# Side-chain swaps in a minibinder against a CG-1 domain-containing protein

The target was a CG-1 domain-containing protein from Strongyloidea.

Target sequence: VVCDRTGIDPQDRLSKNSRKRKWLVRSIDESRFVKYEQFNIQHEYLLTDNPESQIRIRSREQNNRSTYTLTKRDLHKGKEFIETRTQITFREYTRYQTMRDKSRAPLLKQRRCFMVGNQYFNLDIYTVIPPSASSLHMDHQLIFLETYTTIPKGEPVLLPDFLTIEKVLHLRSFSRLLHCLKVGPGGR

Starting binder sequence: QRFSFDDFFRMGRRRLGDGLRDEVEQLFRQFAAAPNDDDGSSPTLSSDDLAFFQRLLEPNLEERRRRQ

Backbone model:
């Protein structure tokens, strides 16, 4: 199944983020890009004794100013995550970094935040991804476009014309890519 | 301190005008939902996030005025 303008993956129907739409971007026309705000984002996973728990820290940097977040997710028997997010200080962030799971590579991405018409978009450009994701033989940088839309599920979303959306993508390949980002080194 | 859309719109009523209320609210709700998985509740933003929202909104408003 090819992802189209609807942005709905069948697996996303079961997600608690059902209003979230996501597309794989092949290329960006920088000359036509609208004004945007950009952040440098780093995710790191921490060691945990419980395989059903995930603990990660995030730094979000713009103009030499950073904010930091700790996220804990507890999986309840494969059904749903209970998630807590806490803003933390730089000192706490650096302390947590000493507890990093060194078997997992950090994820680094640039996030562009922008508005087109009545829609708000995030464009994530990955600069460091887990090695397992690179096995998908992408001939371009890993780039995702996402939105939290008010458009009814199943209805198409008007996409920015300065982005070329990947037109030929097997559902299995897309699902494997998302899995690599969630589960492998640096998953979501 | 946290700000609702009504707080934000009241603060900028003269600049925004009543004609843009629904469109700006739609953008506000989308922006606020990104970190919190909006389920239809009335979201709020911190002072810093509100300033960020305004920085994103300003070019969008300029483009709308240019088209009119």
């Amino acid at each position: 199944v090819v992802c189209d303008r609807t942005g709905i993956d069948p697996q996303d129907r079961l997600s608690k983020n059902s209003r979230k739409r996501k597309w794989l971007v092949r290329s960006i026309d920088e000359s036509r890009f609208v004004k945007y705000e950009q952040f440098n984002i780093q995710h790191e996973y921490l060691l945990t004794d419980n395989p059903e728990s995930q603990i990660r820290i995030r730094s979000r940097e713009q103009n030499n100013r950073s904010t930091y977040t700790l996220t804990k997710r507890d999986l309840h028997k494969g059904k749903e995550f209970i998630e807590t997010r806490t803003q933390i200080t730089f000192r706490e962030y650096t302390r947590y970094q000493t507890m990093r799971d060194k078997s997992r590579a950090p994820l680094l991405k640039q996030r562009r935040c922008f508005m087109v018409g009545n829609q708000y978009f995030n464009l994530d450009i990955y600069t460091v991804i887990p090695p397992s994701a690179s096995s998908l033989h992408m001939d371009h940088q890993l780039i995702f476009l996402e939105t939290y839309t008010t458009i009814p599920k199943g209805e198409p979303v008007l996409l920015p014309d300065f982005l070329t959306i990947e037109k030929v993508l097997h559902l299995r390949s897309f699902s494997r890519l998302l899995h690599c980002l969630k589960v492998g080194p640096g998953g979501r | 301190q946290r700000f609702s859309f009504d707080d934000f719109f009241r603060m900028g009523r003269r600049r925004l005008g009543d004609g843009l209320r629904d469109e700006v609210e739609q953008l506000f709700r989308q922006f606020a939902a990104a970190p919190n998985d909006d389920d239809g509740s009335s979201p709020t933003l911190s002072s810093d996030d509100l300033a960020f929202f305004q920085r994103l909104l300003e070019p969008n408003l300029e483009e709308r005025r240019r088209r009119q």

Every structure, gain, loss and tie described here was computed, not measured.

## Variant 1: A33H + F53S

Binder A33, in a loop, rested against target Y148, while F53 in helix 3 lay against target M115. The predicted effect of the swaps on binding was strongly detrimental, and the starting design was kept. The variant could not be placed reliably on the target. Serine may have left M115 without a hydrophobic partner, although the histidine could also have contributed.

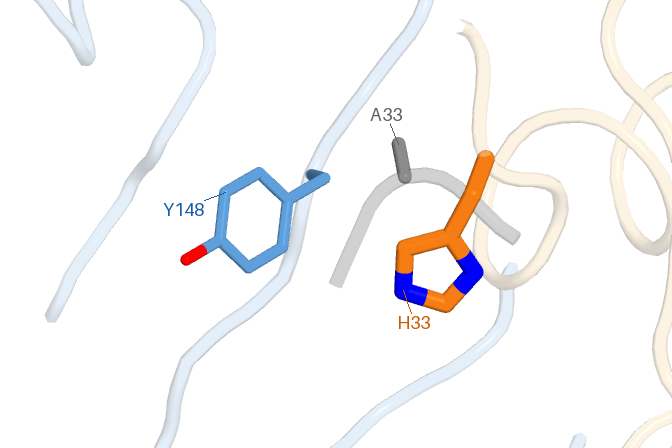
A33H overlaid on the earlier pose beside target Y148, with the old side chain gray, the new one orange and target residues blue. Throughout, dashed lines are the polar contacts of just the one model drawn; the text goes by what most predictions agree on, which may be fewer bonds.

## Variant 2: F31L + R64T

Binder F31 in helix 2 touched target Y120, and R64 in helix 3 hydrogen-bonded to target N118 and the G117 backbone. The prediction was a steep regression from the starting design. No dependable binding position emerged. Leucine lacks an aromatic face to offer Y120, and threonine was probably too short to replace arginine's bonds.

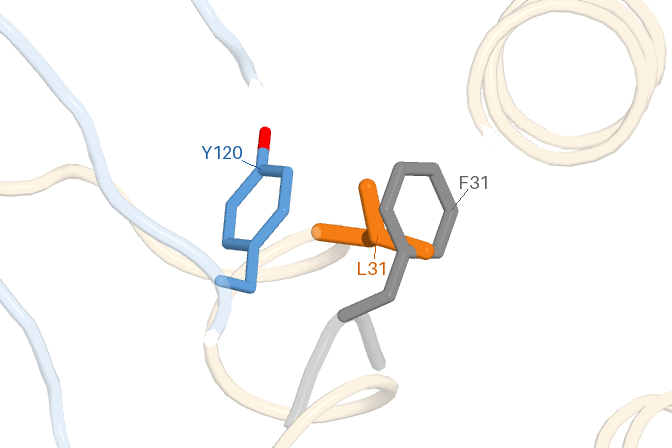
F31L beside target Y120.

## Variant 3: L27V + F53M

Binder L27 in helix 2 nestled against target M115, N118 and Q119, with binder F53 also meeting M115. The variant was modelled as a severely compromised binder, and its placement was uncertain. Both replacements were hydrophobic but smaller, suggesting that the surface around M115 needed a particular shape as well as nonpolar character.

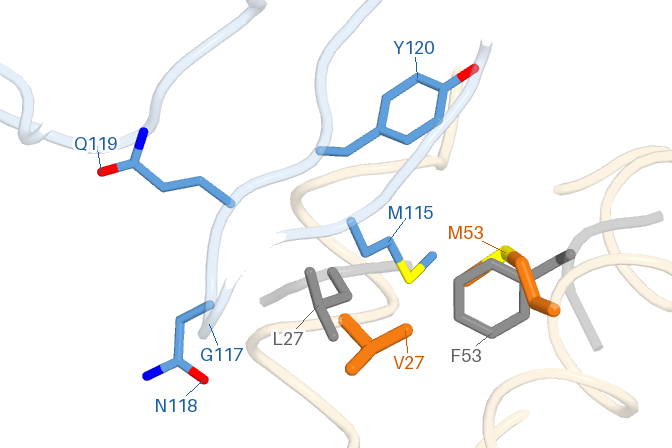
L27V + F53M overlaid on the earlier pose near target M115, N118 and Q119.

## Variant 4: E23Q + Q30W

In helix 2, binder E23 touched target N118. Binder Q30 hydrogen-bonded to the backbone of target N118 and Y120 and lay against Q119 and Y148. Given these swaps, the variant was expected to bind far less well than the starting design. Its pose was unresolved. The likelier cause was tryptophan, which is bulky and cannot both donate and accept hydrogen bonds as glutamine's amide does.

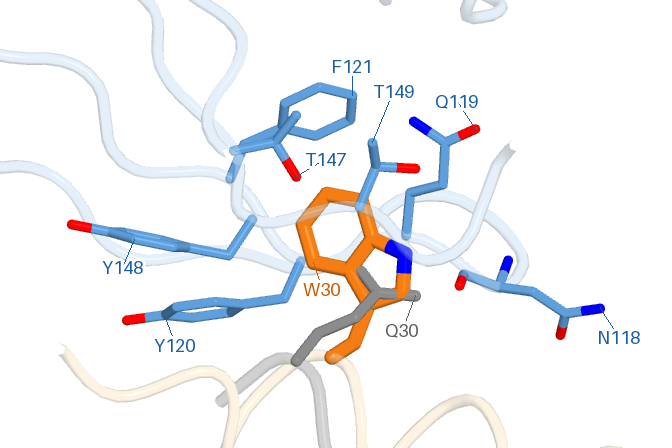
Q30W overlaid on the earlier pose among target N118, Q119, Y120 and Y148.

## Variant 5: Q26H + L57M

Binder Q26 in helix 2 hydrogen-bonded to target T150, and L57 in helix 3 touched target M115. With both swaps, engagement was predicted to be badly impaired. No trustworthy arrangement was found. A rigid histidine ring might have fitted poorly beside T150, or flexible methionine might have loosened the packing around M115.

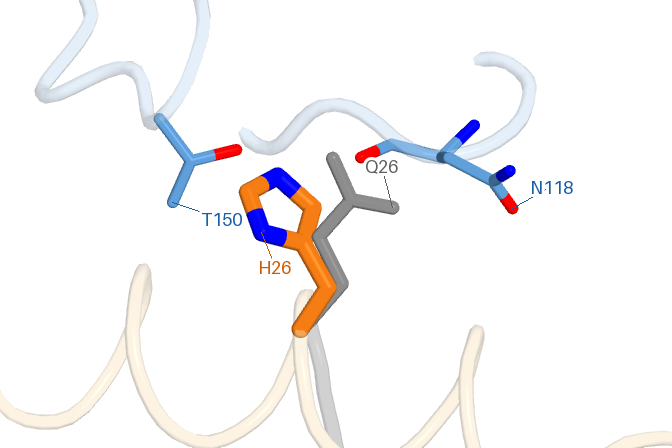
Q26H overlaid on the earlier pose near target N118 and T150.

## Variant 6: A33V + R64E

These swaps replaced the binder alanine beside target Y148 and the arginine bonded to target G117 and N118. Their computed effect on binding was highly unfavorable, and the complex was poorly defined. Glutamate reverses arginine's charge and cannot donate a hydrogen bond to a backbone carbonyl, which may have mattered, though valine's share was unknown.

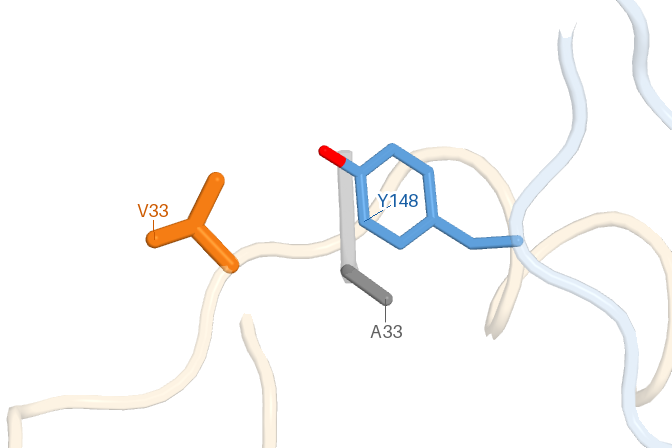
A33V overlaid on the earlier pose beside target Y148.

## Variant 7: F52Y + R64H

Binder F52 in helix 3 covered target E37, F39 and C113, while R64 reached target G117 and N118. Predicted binding fell well below that of the starting design, with no convincing pose. Tyrosine's hydroxyl may have crowded the patch, and histidine may have lacked arginine's reach.

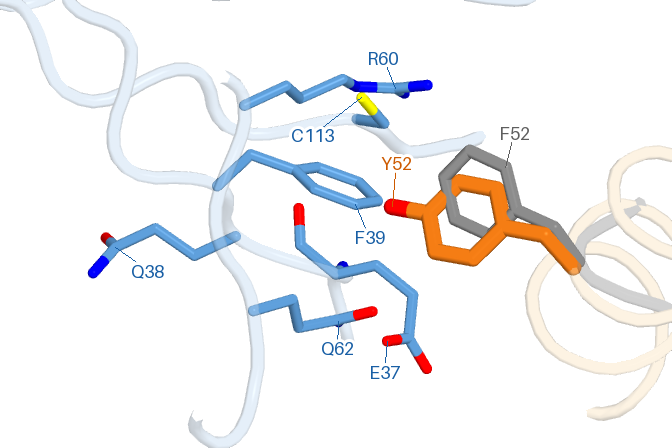
F52Y overlaid on the earlier pose near target E37, F39 and C113.

## Variant 8: F52K + L57V

Binder F52 lay over target E37, F39 and C113, and L57 adjoined target M115. In the prediction, the variant behaved as a much weaker binder, so the starting design again stood. Its contacts could not be assigned. Lysine might seem a natural partner for E37, but burying its charge against F39 and C113 could have been costly, as could shortening L57.

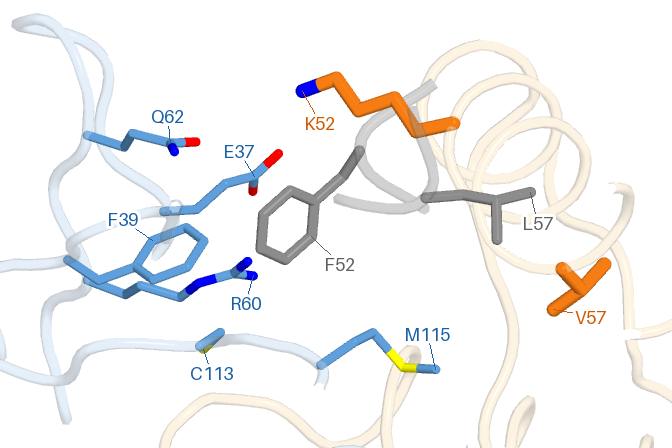
F52K + L57V near target E37, F39, C113 and M115.

## Variant 9: Q26S + P59A

Binder Q26 hydrogen-bonded to target T150, and P59 in helix 3 touched target K35. This variant was expected to surpass the starting design in binding, and it became the best design so far.

S26 only grazed target N118 and T150, so the hydrogen bond was evidently dispensable. A59 retained the K35 contact. The contacts did not explain the gain, but alanine may have steadied helix 3 by restoring the backbone NH that proline lacks.

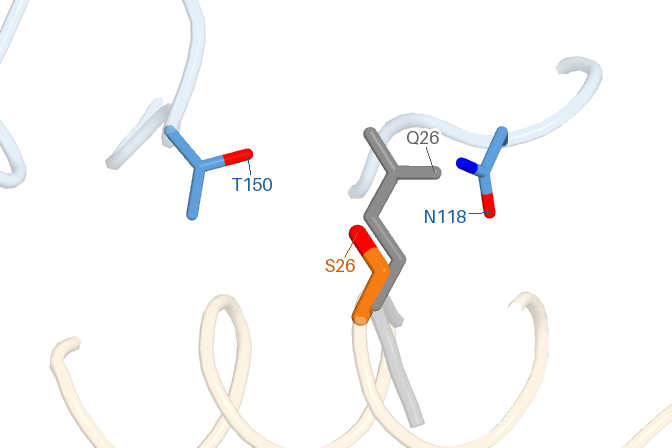
Q26S near target N118 and T150.

## Variant 10: D39A + L56F

Binder D39, in a loop, had no persistent target contact, whereas L56 in helix 3 sat among target E37, C113, M115 and Y120. Engagement was predicted to be greatly impaired relative to variant 9, and no reliable pose remained. Phenylalanine may have overfilled a site suited to leucine, although an effect on the loop could not be excluded.

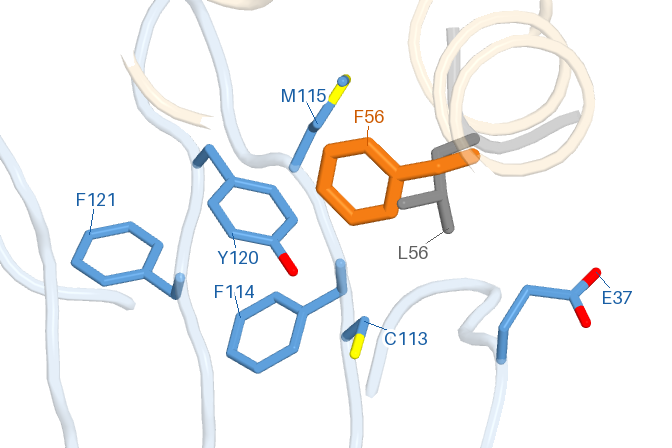
L56F overlaid on the earlier pose among target E37, C113, M115 and Y120.

## Variant 11: L27Q + L56M

Both binder leucines touched target M115, with L27 also meeting N118 and Q119, and L56 meeting E37, C113 and Y120. The modelled effect on binding was sharply detrimental, so variant 9 was retained. The binder's position was indeterminate. A polar amide and an unbranched, flexible chain probably made poor substitutes for two compact leucines.

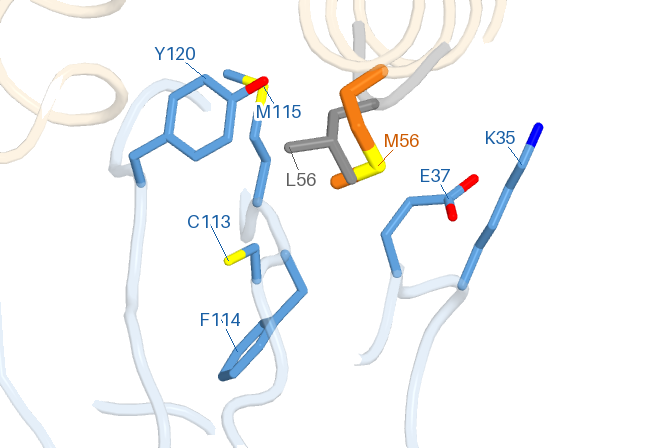
L56M near target E37, C113, M115 and Y120.

## Variant 12: A33R + N60H

Binder A33 touched target Y148, while N60 in helix 3 lay against target M115 and hydrogen-bonded to the G117 backbone. Predicted binding was essentially unchanged from variant 9, which remained the best design so far.

R33 kept the Y148 contact but approached the like charge of target R111. H60 touched target M115 and V116 without bonding to G117. As the pose shifted, binder A34 left Y148 and binder R64 lost its G117 bond. New packing may have offset these losses.

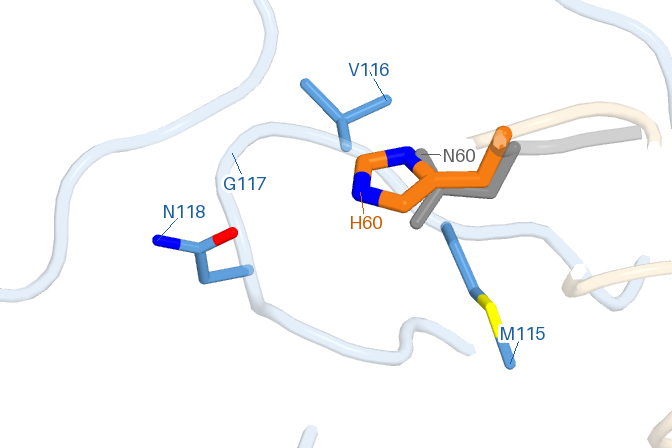
N60H near target M115, V116 and G117.

## Variant 13: A33R + D38T

Binder A33 rested on target Y148, and D38, also in a loop, brushed target R85. The variant was modelled as an improved binder and replaced variant 9 as the best design so far.

R33 met Y148 despite nearby positive charges on target R85 and R111, and T38 lightly touched target N17. In the shifted pose, binder P35 gained target T149, while binder A34 left Y148 and binder D48 lost a salt bridge to target R65. Electrostatics offered no obvious explanation, but the loop may have seated better. The contrast with variant 12 suggested that D38T, keeping N60, or both had helped.

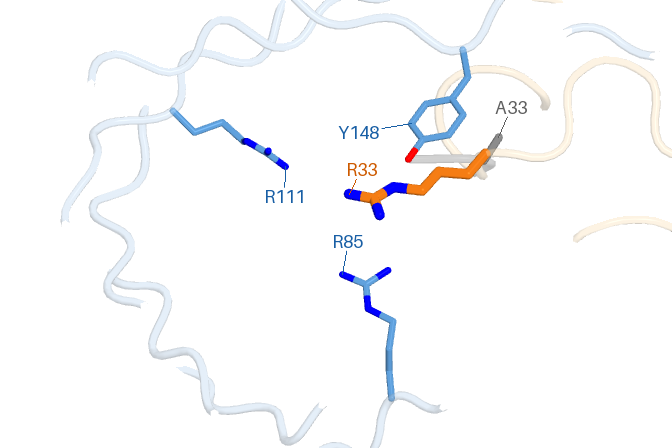
A33R near target R85, R111 and Y148.

## Variant 14: F52E + N60F

Binder F52 covered target E37, F39 and C113, and N60 touched target M115 while bonding to the G117 backbone. The variant was expected to fall far short of variant 13 in binding, and it had no well-defined pose. Glutamate could have been repelled by E37, and phenylalanine's side chain could not supply the hydrogen bond.

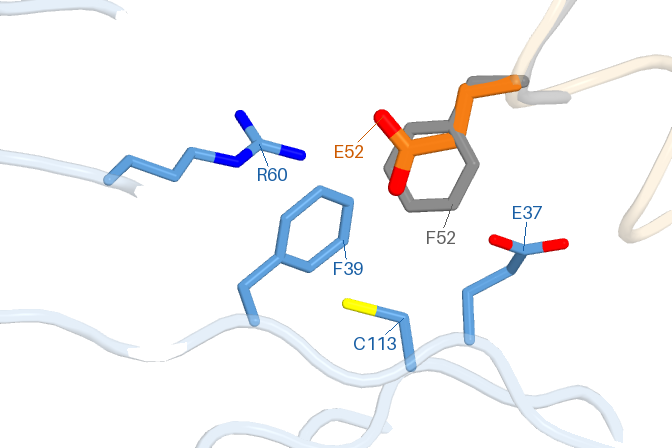
F52E overlaid on the earlier pose near target E37, F39 and C113.

## Variant 15: L27I + D37P

Binder L27 contacted target M115, N118 and Q119, while loop residue D37 had no lasting target partner. Engagement was predicted to be much poorer than in variant 13.

I27 kept M115 and N118 but lost Q119, and P37 only skimmed target N17. The pose moved, separating binder P35 from target Y148 and T149, and binder F53 from M115. Either isoleucine's different branching or proline's restriction of the loop could have displaced the binder.

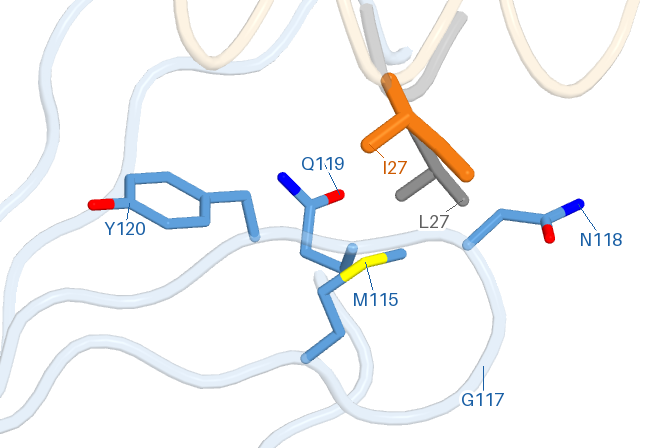
L27I near target M115, N118 and Q119.

## Variant 16: S4D + T38D

Binder S4, in a loop, made no regular target contact. T38 grazed target N17, and its swap restored the original aspartate. The predicted effect on binding was severely detrimental, leaving variant 13 in place. No credible pose was obtained. The result was consistent with threonine suiting the R33-containing loop, but S4D prevented a firm attribution.

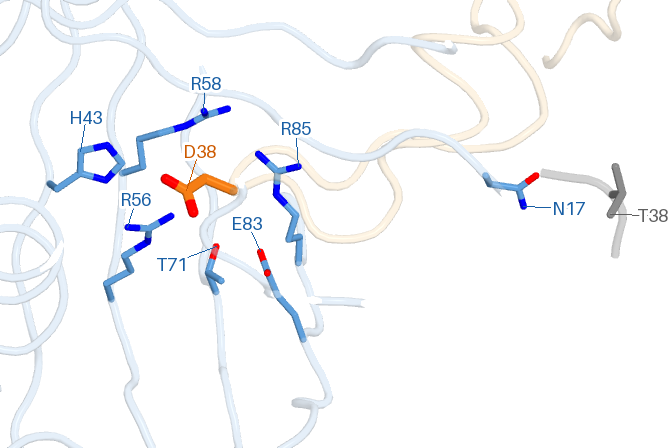
T38D overlaid on the earlier pose near target N17, R58 and R85.

## Variant 17: F31W + N60E

Binder F31 lay against target Y120, and N60 met target M115 and the G117 backbone. The computed outcome was a large regression from variant 13, with the binder's placement in doubt. Tryptophan may have been too large beside Y120, while glutamate put a charge next to M115 and removed a hydrogen-bond donor.

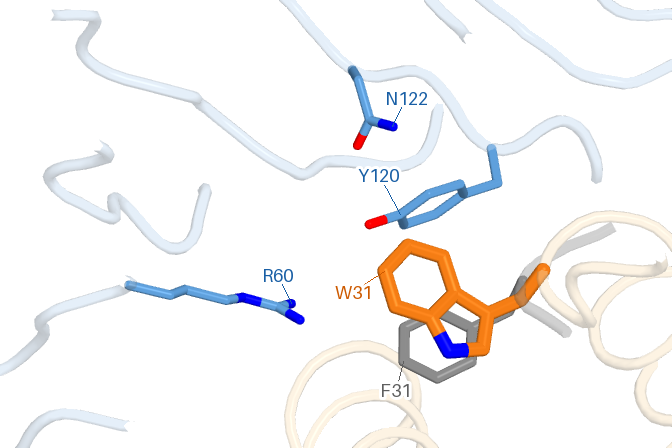
F31W near target R60, Y120 and N122.

## Variant 18: E23H + F52V

Binder E23 touched target N118, and F52 covered target E37, F39 and C113. The variant was predicted to be a better binder than variant 13, and both swaps were kept.

H23 still touched N118, while V52 held E37 and F39 but released C113. The pose shifted, bringing binder Q30 against target Y120 and restoring the salt bridge from binder D48 to target R65. Binder L56 exchanged target Y120 for Y36, and binder R64 lost its G117 bond. Unlike tyrosine, lysine or glutamate, valine was both small and nonpolar, which may have let helix 3 reseat. Histidine's contribution could not be separated.

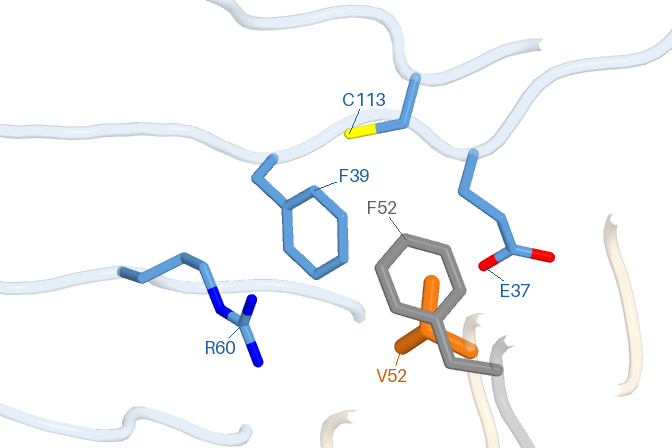
F52V near target E37, F39 and C113.

## The resulting design

Variant 18 was the best overall, carrying E23H + Q26S + A33R + D38T + F52V + P59A. Its interface was modelled with confidence, and its predicted binding was far better than that of the starting design.

Final binder sequence: QRFSFDDFFRMGRRRLGDGLRDHVESLFRQFARAPNDTDGSSPTLSSDDLAVFQRLLEANLEERRRRQ

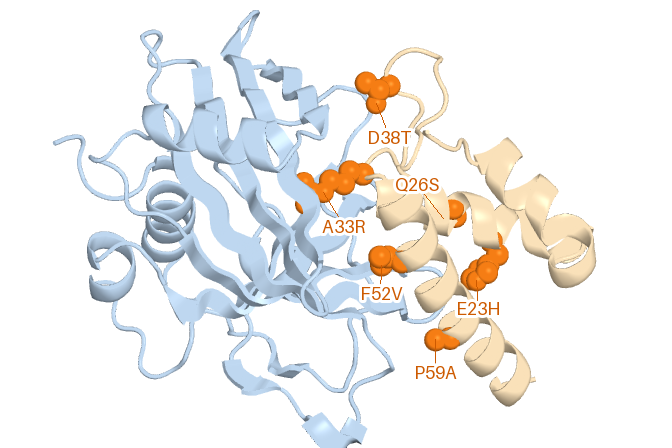
The final complex, with the target pale blue, the binder pale orange and side chains that differ from the start shown as orange spheres.

## What this target wants from a binder

The predictions favored a closely fitted hydrophobic cluster around target M115, supplied by binder L27, F53 and L56, with F31 against target Y120. Every variant altering these residues fared much worse, even with conservative swaps. Because swaps always came in pairs, all single-position preferences remained inferences.

At the target backbone, the predictions favored amide side chains: binder Q30 for N118 and Y120, and N60 for G117. Binder R33 and P35 covered target Y148, while H23 met target N118 and helix-friendly A59 met target K35. Small, nonpolar V52 suited target E37 and F39. Salt bridges joined binder D48, D49 and R55 to target R65, R60 and E37, respectively, although those binder positions were never varied.

The predictions argued against charge or tyrosine at binder position 52, tryptophan at 30 or 31, and phenylalanine or glutamate at 60. They also favored leaving L57 and R64 alone, though neither was prominent in the final interface. The favored changes kept the M115 cluster and the amides intact and adjusted the residues around them.